Q: The target is a nuclear transport factor 2 family protein from Pseudomonadota.

Target sequence: MTGQGFELTDADLLERIRIEDRLVFERAARDAGRWDEMAACYHPDAEVDISWFTGSGAAFVQASQAMAQGGNVSFHQIGQSVVQLRGDRATLDTDCTIHIFTELEGCGVAITSFGRLRVRMEKRGGAWLIAGLRGIYLRDLMQPLDPNRIPQLDEDLLAGLRPSYRCLAYAMAKLGRPASATLPGIDRPDLVQSLIDAERAWLLDMATTETNNHGRSLRA

Starting binder: DRRKRRLILLYLIAKRYYNYAKYRLYRAYYRSYRGNYYGYRRARRAYYYYYRLYRRYARRLFKR

Modelled complex:
């Protein structure tokens, strides 16, 4: 055992579980409509950039509440997380399936989105809270809720949307709030790599706060 | 310590039941669109029960 692997202390294990629980709880609070509890999971300067929202953590909570008040219902199934921990900073790579119920053209639809949550966690004052929330999109599906009431879809709009979040982007466009076209997805591996590289640079550069996309050097 | 490891186990079990209850609620909501509202309300009651149970064990595990 010792000669083949790495053993975690109980304290190391608990810290990683605590970090993962922050994300699980934030998504659980969002799904349960517990907006104050959701808000408490974010640092004041937290950044969110996902298919339907870009902005601060606080603004994200308010937007989530507004979506729910407008009848949008969502459920997040959170899978396993890979946690990378360095001092007071951590990154999470977490499997996520998002189930959304909404209306298109007067017809109820279910959208199922498969992806990964990419989260930056930071410990401040003894508490791990979210510093950044992004997503990597794999694919999605759209299904009518009533097989006898199928929405008439705009084929030209659909054809212009990226396959990794096509259904989400279509729904947002029909609400007059088009999704960003530059989100990380498996159809854009360059954007996925850019996100992963930025997260790693942030994780390893905890002693300095300078942003250096080309100022970092690897020792030869 | 053995007590901490027992709390971790209980937390993980409660989290698993919570996730399962949430999946069941999603399925019940999907089907309730066709008028099966009774099944949805039962699933929602179970969902909030396991939500609170999961959070109870989380608070005990992460207590400060």
């Amino acid at each position: 055992m010792t000669g083949q692997g790495f053993e975690l202390t109980d304290a190391d294990l608990l810290e990683r579980i605590r970090i993962e629980d922050r994300l699980v709880f934030e998504r659980a609070a969002r799904d349960a409509g517990r907006w104050d509890e959701m808000a408490a999971c974010y640092h004041p300067d937290a950044e969110v950039d996902i298919s339907w929202f870009t902005g601060s953590g606080a603004a994200f909570v308010q937007a989530s509440q507004a979506m729910a008040q407008g009848g949008n219902v969502s459920f997040h199934q959170i899978g396993q997380s890979v946690v990378q921990l360095r001092g007071d900073r951590a990154t999470l790579d977490t499997d996520c399936t998002i189930h959304i119920f909404t209306e298109l053209e007067g017809c109820g639809v279910a959208i199922t989105s498969f992806g990964r949550l990419r989260v930056r966690m930071e410990k401040r004052g003894g508490a791990w809270l979210i510093a950044g929330l992004r997503g990597i999109y794999l694919r999605d599906l759209m299904q009518p809720l009533d097989p006898n009431r199928i929405p008439q879809l705009d084929e030209d709009l659909l054809a212009g949307l990226r396959p990794s979040y096509r259904c989400l982007a279509y729904a947002m466009a029909k609400l007059g709030r088009p999704a960003s076209a530059t989100l990380p997805g498996i159809d854009r591996p360059d954007l996925v790599q850019s996100l992963i590289d930025a997260e790693r640079a942030w994780l390893l550069d905890m002693a300095t706060t300078e942003t250096n996309n080309h100022g970092r050097s690897l020792r030869a | 310590d053995r007590r901490k490891r027992r709390l971790i186990l209980l937390y993980l079990i409660a989290k698993r039941y919570y996730n399962y209850a949430k999946y069941r609620l999603y399925r019940a909501y999907y089907r309730s669109y066709r008028g099966n509202y009774y099944g949805y309300r039962r699933a929602r009651r179970a969902y909030y029960y396991y939500y609170r149970l999961y959070r109870r064990y989380a608070r005990r595990l992460f207590k400060r």

A: All structures and binding effects here are computed by a model, not measured.

Q: What does Y11→R/R52→K do to the binder?

A: It is predicted to bind far worse. Binder Y11 lies against target I17 and D21, hydrogen-bonding to the latter. Arginine still touches both and forms salt bridges with target E20 and D21, but binder R55 loses its own bridge to D21. K52 has no lasting contact, where R52 sat near the like-charged target R34. The added charge pairs may not make up for the ring, though neither swap is isolated.

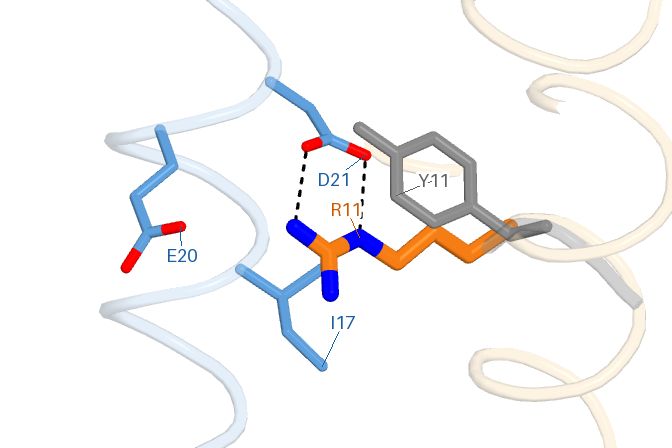
Y11→R beside target I17, E20 and D21, with the old side chain gray, the new one orange and target residues blue. Each close-up shows one of several predicted models, with close polar atoms joined by dashes; the text counts only contacts that most of the models share.

Q: What about K4→Q/Y51→K?

A: This design scores far below the start and has no reliable pose. Binder K4 only grazes target L14, whereas Y51, on the second helix, rests on target A28, A32 and R34 and hydrogen-bonds to E37. Trading that ring for a positive charge near an arginine is the likelier cause, but this is only an inference.

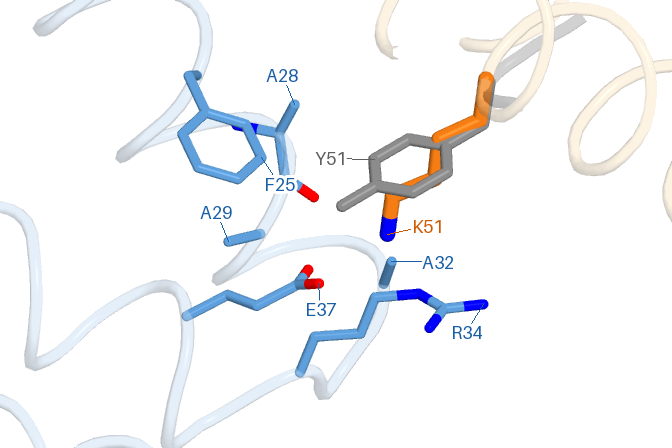
Y51→K, laid onto the earlier pose, with target F25, A28, A29, A32, R34 and E37.

Q: And L25→V alone?

A: Predicted binding is much weaker. Binder L25 presses against target F75, and valine no longer holds that contact. It is still hydrophobic but probably too short to reach, and its branching suits a helix less well.

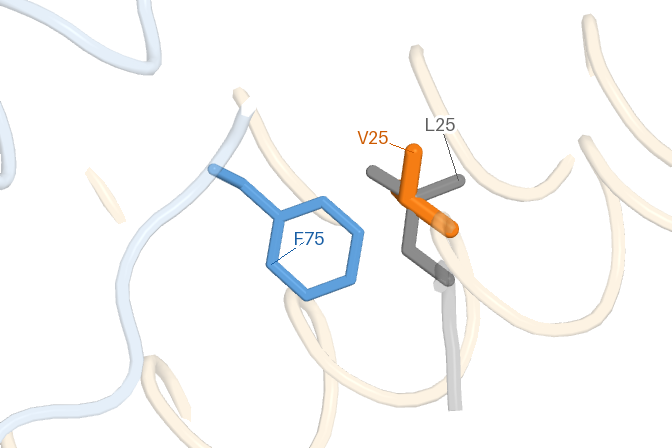
L25→V beside target F75.

Q: How does K15→R fare?

A: It is expected to help, and this design becomes the current lead. Arginine keeps the lysine's salt bridge to target E20 and also lies against target V24, so its longer, flat-ended side chain seems to supply packing as well as charge. Elsewhere, binder I8 picks up target L13 and binder R34 reaches target P147.

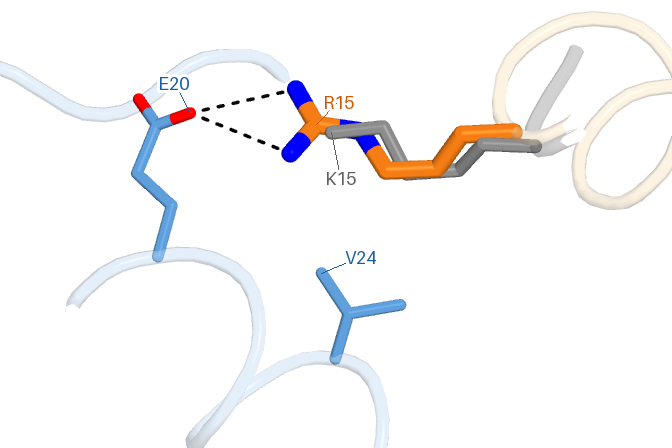
K15→R with target E20 and V24.

Q: What happens with Y30→L/Y33→W?

A: The design scores level with the current lead, which stays. Binder Y30 covers target F101, A110 and L145 and hydrogen-bonds to the backbone of P144, while leucine retains only F101. Tryptophan at 33 keeps target L145 and adds D146. A loss and a gain may cancel, or both may matter little.

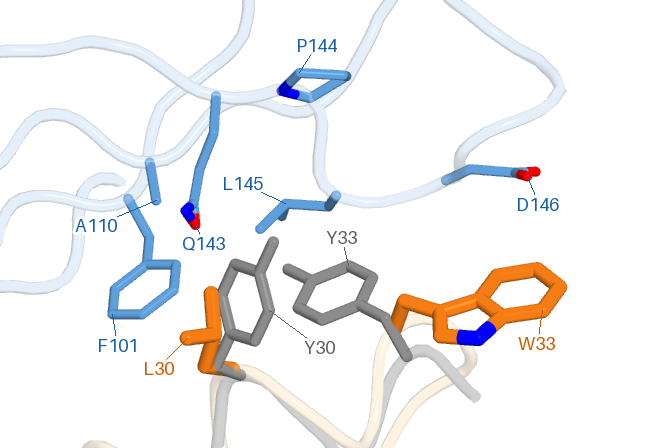
Y30→L/Y33→W with target F101, A110, Q143, P144, L145 and D146.

Q: And D1→Y, at the binder's tip?

A: Predicted binding is essentially unchanged, so the swap is dropped. Binder D1 sits near the like-charged target D10, which tyrosine merely brushes. Any repulsion at this loop end probably costs little.

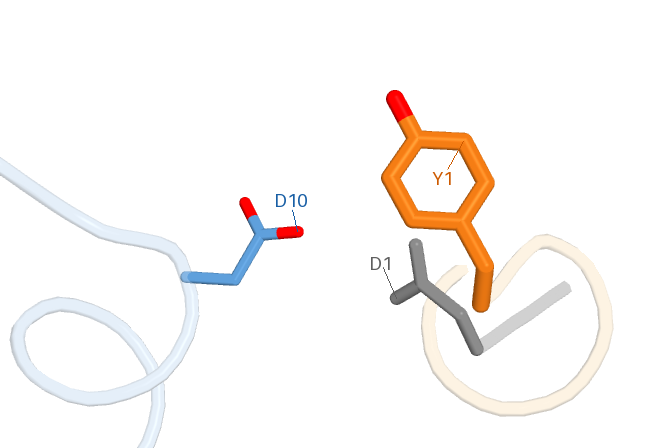
D1→Y near target D10.

Q: What comes of K4→L/Y33→F?

A: The pair scores above the current lead and takes its place, with R15 retained. Binder L4 settles against target D10, where lysine only skimmed L14. Phenylalanine at 33 keeps the tyrosine's contact with target L145 and adds F101. A ring without a hydroxyl plausibly suits that hydrophobic patch, but the credit cannot be divided between the swaps.

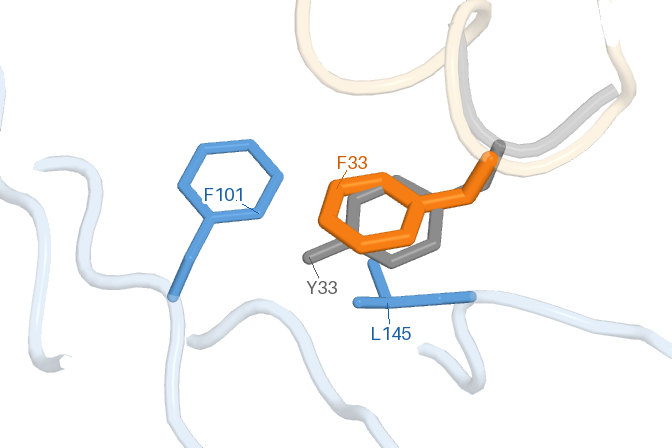
Y33→F with target F101 and L145.

Q: How about Y29→S/L61→I?

A: That is expected to hurt, so neither swap is kept. Binder Y29 spans target V73, F75 and F101, while little serine touches only F101. Isoleucine at 61 nearly lets go of target L14, and binder N19 and Y23 lose hydrogen bonds to target Q77. Both swaps thin the hydrophobic packing, so either could be responsible.

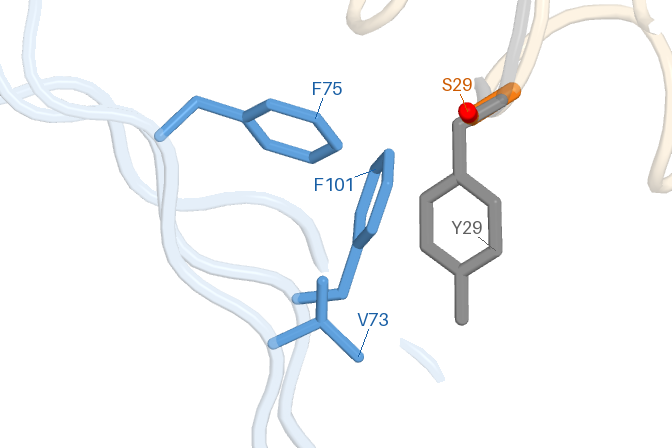
Y29→S with target V73, F75 and F101.

Q: What does R55→F do?

A: It is predicted to bind much worse than the current lead. Binder R55 forms a salt bridge with target D21 while lying against F25. Phenylalanine keeps F25 and touches E37, but cannot pair with an acid. The bridge from binder R5 to target D10 also disappears. Position 55 appears to need its charge as well as its bulk.

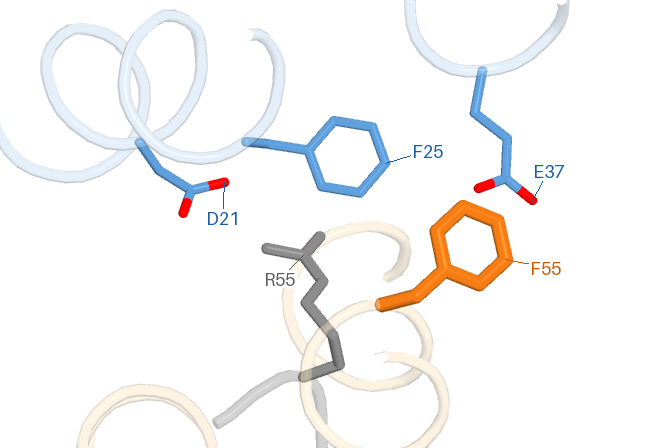
R55→F with target D21, F25 and E37.

Q: And K22→V?

A: It scores about the same, and the current lead stands. Binder K22 pairs with target D31, touches F75 and hydrogen-bonds to the backbone of H76. Valine gives up the polar links and rests on target F75 and Q77. The binder also shifts, with R15 gaining a hydrogen bond to the backbone of target I78, so the rearrangement may offset the loss.

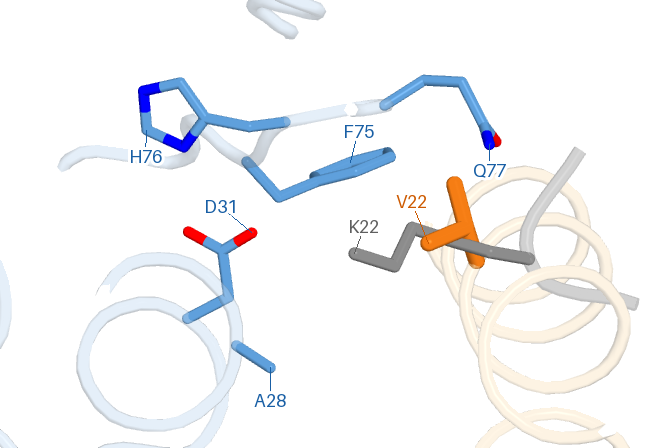
K22→V with target A28, D31, F75, H76 and Q77.

Q: What if the swaps are L25→R/R55→F?

A: Predicted binding is far weaker. In a shifted pose, binder R25 still touches target F75 and hydrogen-bonds to the backbone of D31. Binder F55 spreads over target F25, A28, A29, A32 and R34, but the salt bridge to D21 is gone again. R55→F is already costly alone, so the effect of R25 is unclear.

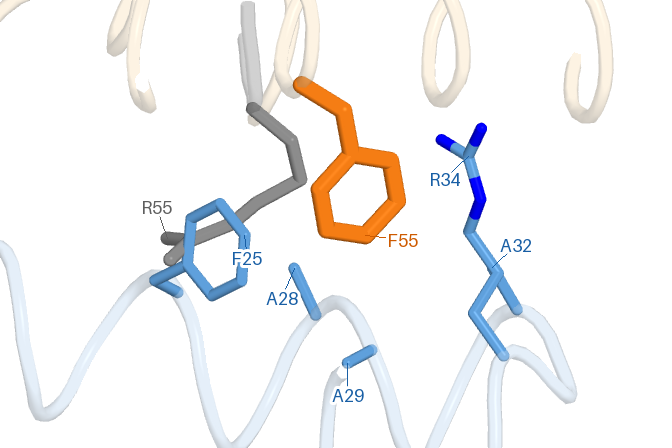
R55→F, with the old binder laid onto the new pose, beside target F25, A28, A29, A32 and R34.

Q: What about R59→Y?

A: No real change is predicted, and the swap is not adopted. Neither side chain at binder position 59 stays in touch with the target, which probably explains the indifference.

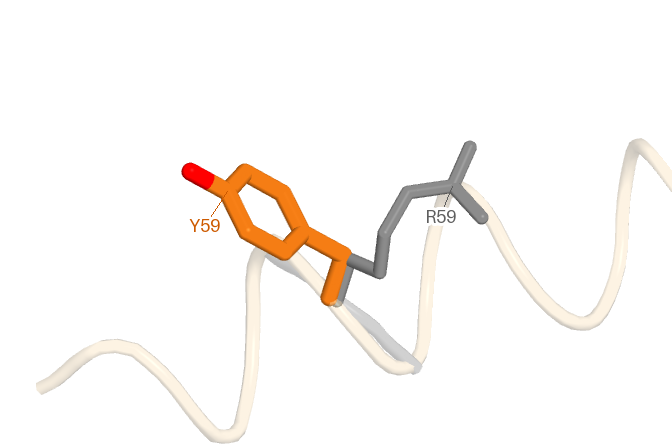
R59→Y, with no target residue near enough to be drawn.

Q: How does R5→H compare?

A: It scores on a par with the current lead, which remains. Binder R5 forms a salt bridge with target D10, and histidine instead hydrogen-bonds to that residue and rests against it. A full positive charge seems unnecessary here.

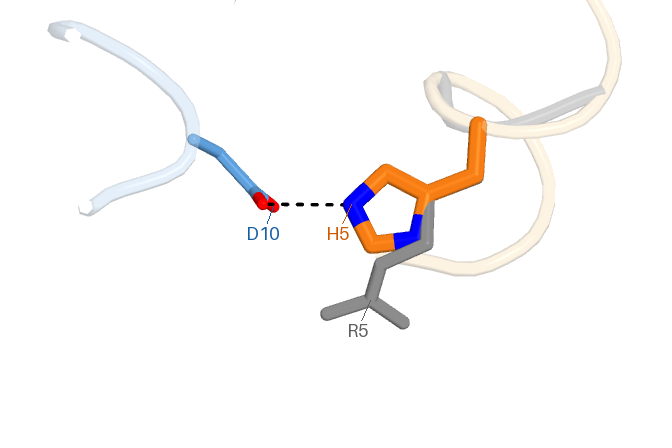
R5→H beside target D10.

Q: And A58→S/F62→Q?

A: The design is predicted to bind about as well, without displacing the current lead. Binder F62 covers target L14, I17, R18 and D21. Glutamine keeps R18 and hydrogen-bonds to its backbone and to D21. Serine at 58 also bonds to target D21, which alanine hardly reaches. These polar links may balance the lost packing and the hydrogen bonds lost at target Q77.

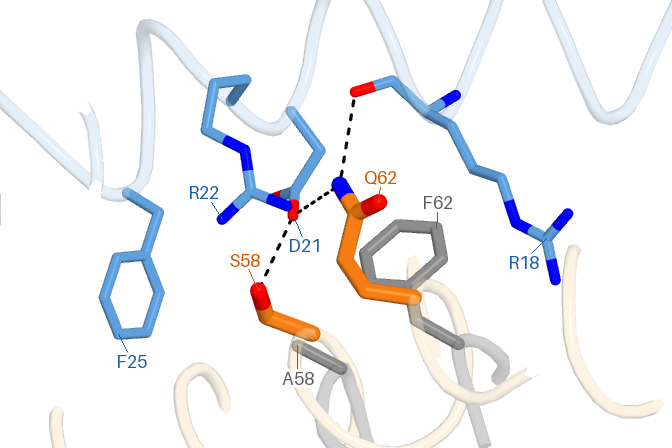
A58→S/F62→Q, with the old binder laid onto the new pose, beside target R18, D21, R22 and F25.

Q: What does L25→R/Y29→S give?

A: It scores far below the current lead. Binder R25 still meets target F75, but puts a charge against a hydrophobic surface, and S29 again keeps F101 while losing V73 and F75. The drop exceeds that of Y29→S/L61→I, hinting that R25 adds harm, although neither swap appears alone.

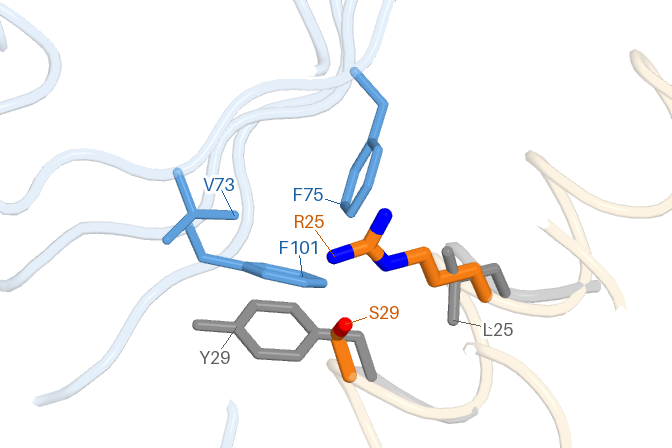
L25→R/Y29→S with target V73, F75 and F101.

Q: Which design is best overall?

A: The one carrying K4→L/K15→R/Y33→F. It is predicted to bind better than the start, and its modelled interface is confident.

Final binder: DRRLRRLILLYLIARRYYNYAKYRLYRAYYRSFRGNYYGYRRARRAYYYYYRLYRRYARRLFKR

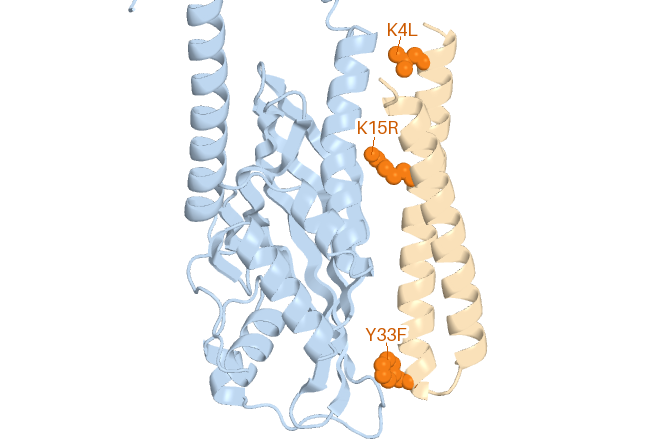
The final complex, with the target pale blue, the binder pale orange and the side chains that differ from the start as orange spheres.

Q: What does this target want from a binder?

A: The predictions favor hydrophobic cover for the target's V73, F75, F101 and L145. In the best design, that comes from binder L25 and the rings at 26, 29, 30 and 33. The case for L25 is the most direct, while F33 improves the prediction only in a pairing with L4.

Along the target's acidic helix, they favor arginines that both pair and pack: binder R15 on target E20 and V24, and binder R55 on target D21 and F25. Binder Y11 and Y51 also look worth keeping, though that evidence comes from double swaps.

Binder positions 1, 5, 22 and 59 tolerate the swaps tried, as do the pairs 30/33 and 58/62. The predictions argue against shortening L25 or replacing R55 with an uncharged ring and, less directly, against a charge at 25 or a small residue at 29. An added salt bridge or a wider contact patch does not by itself mean stronger predicted binding.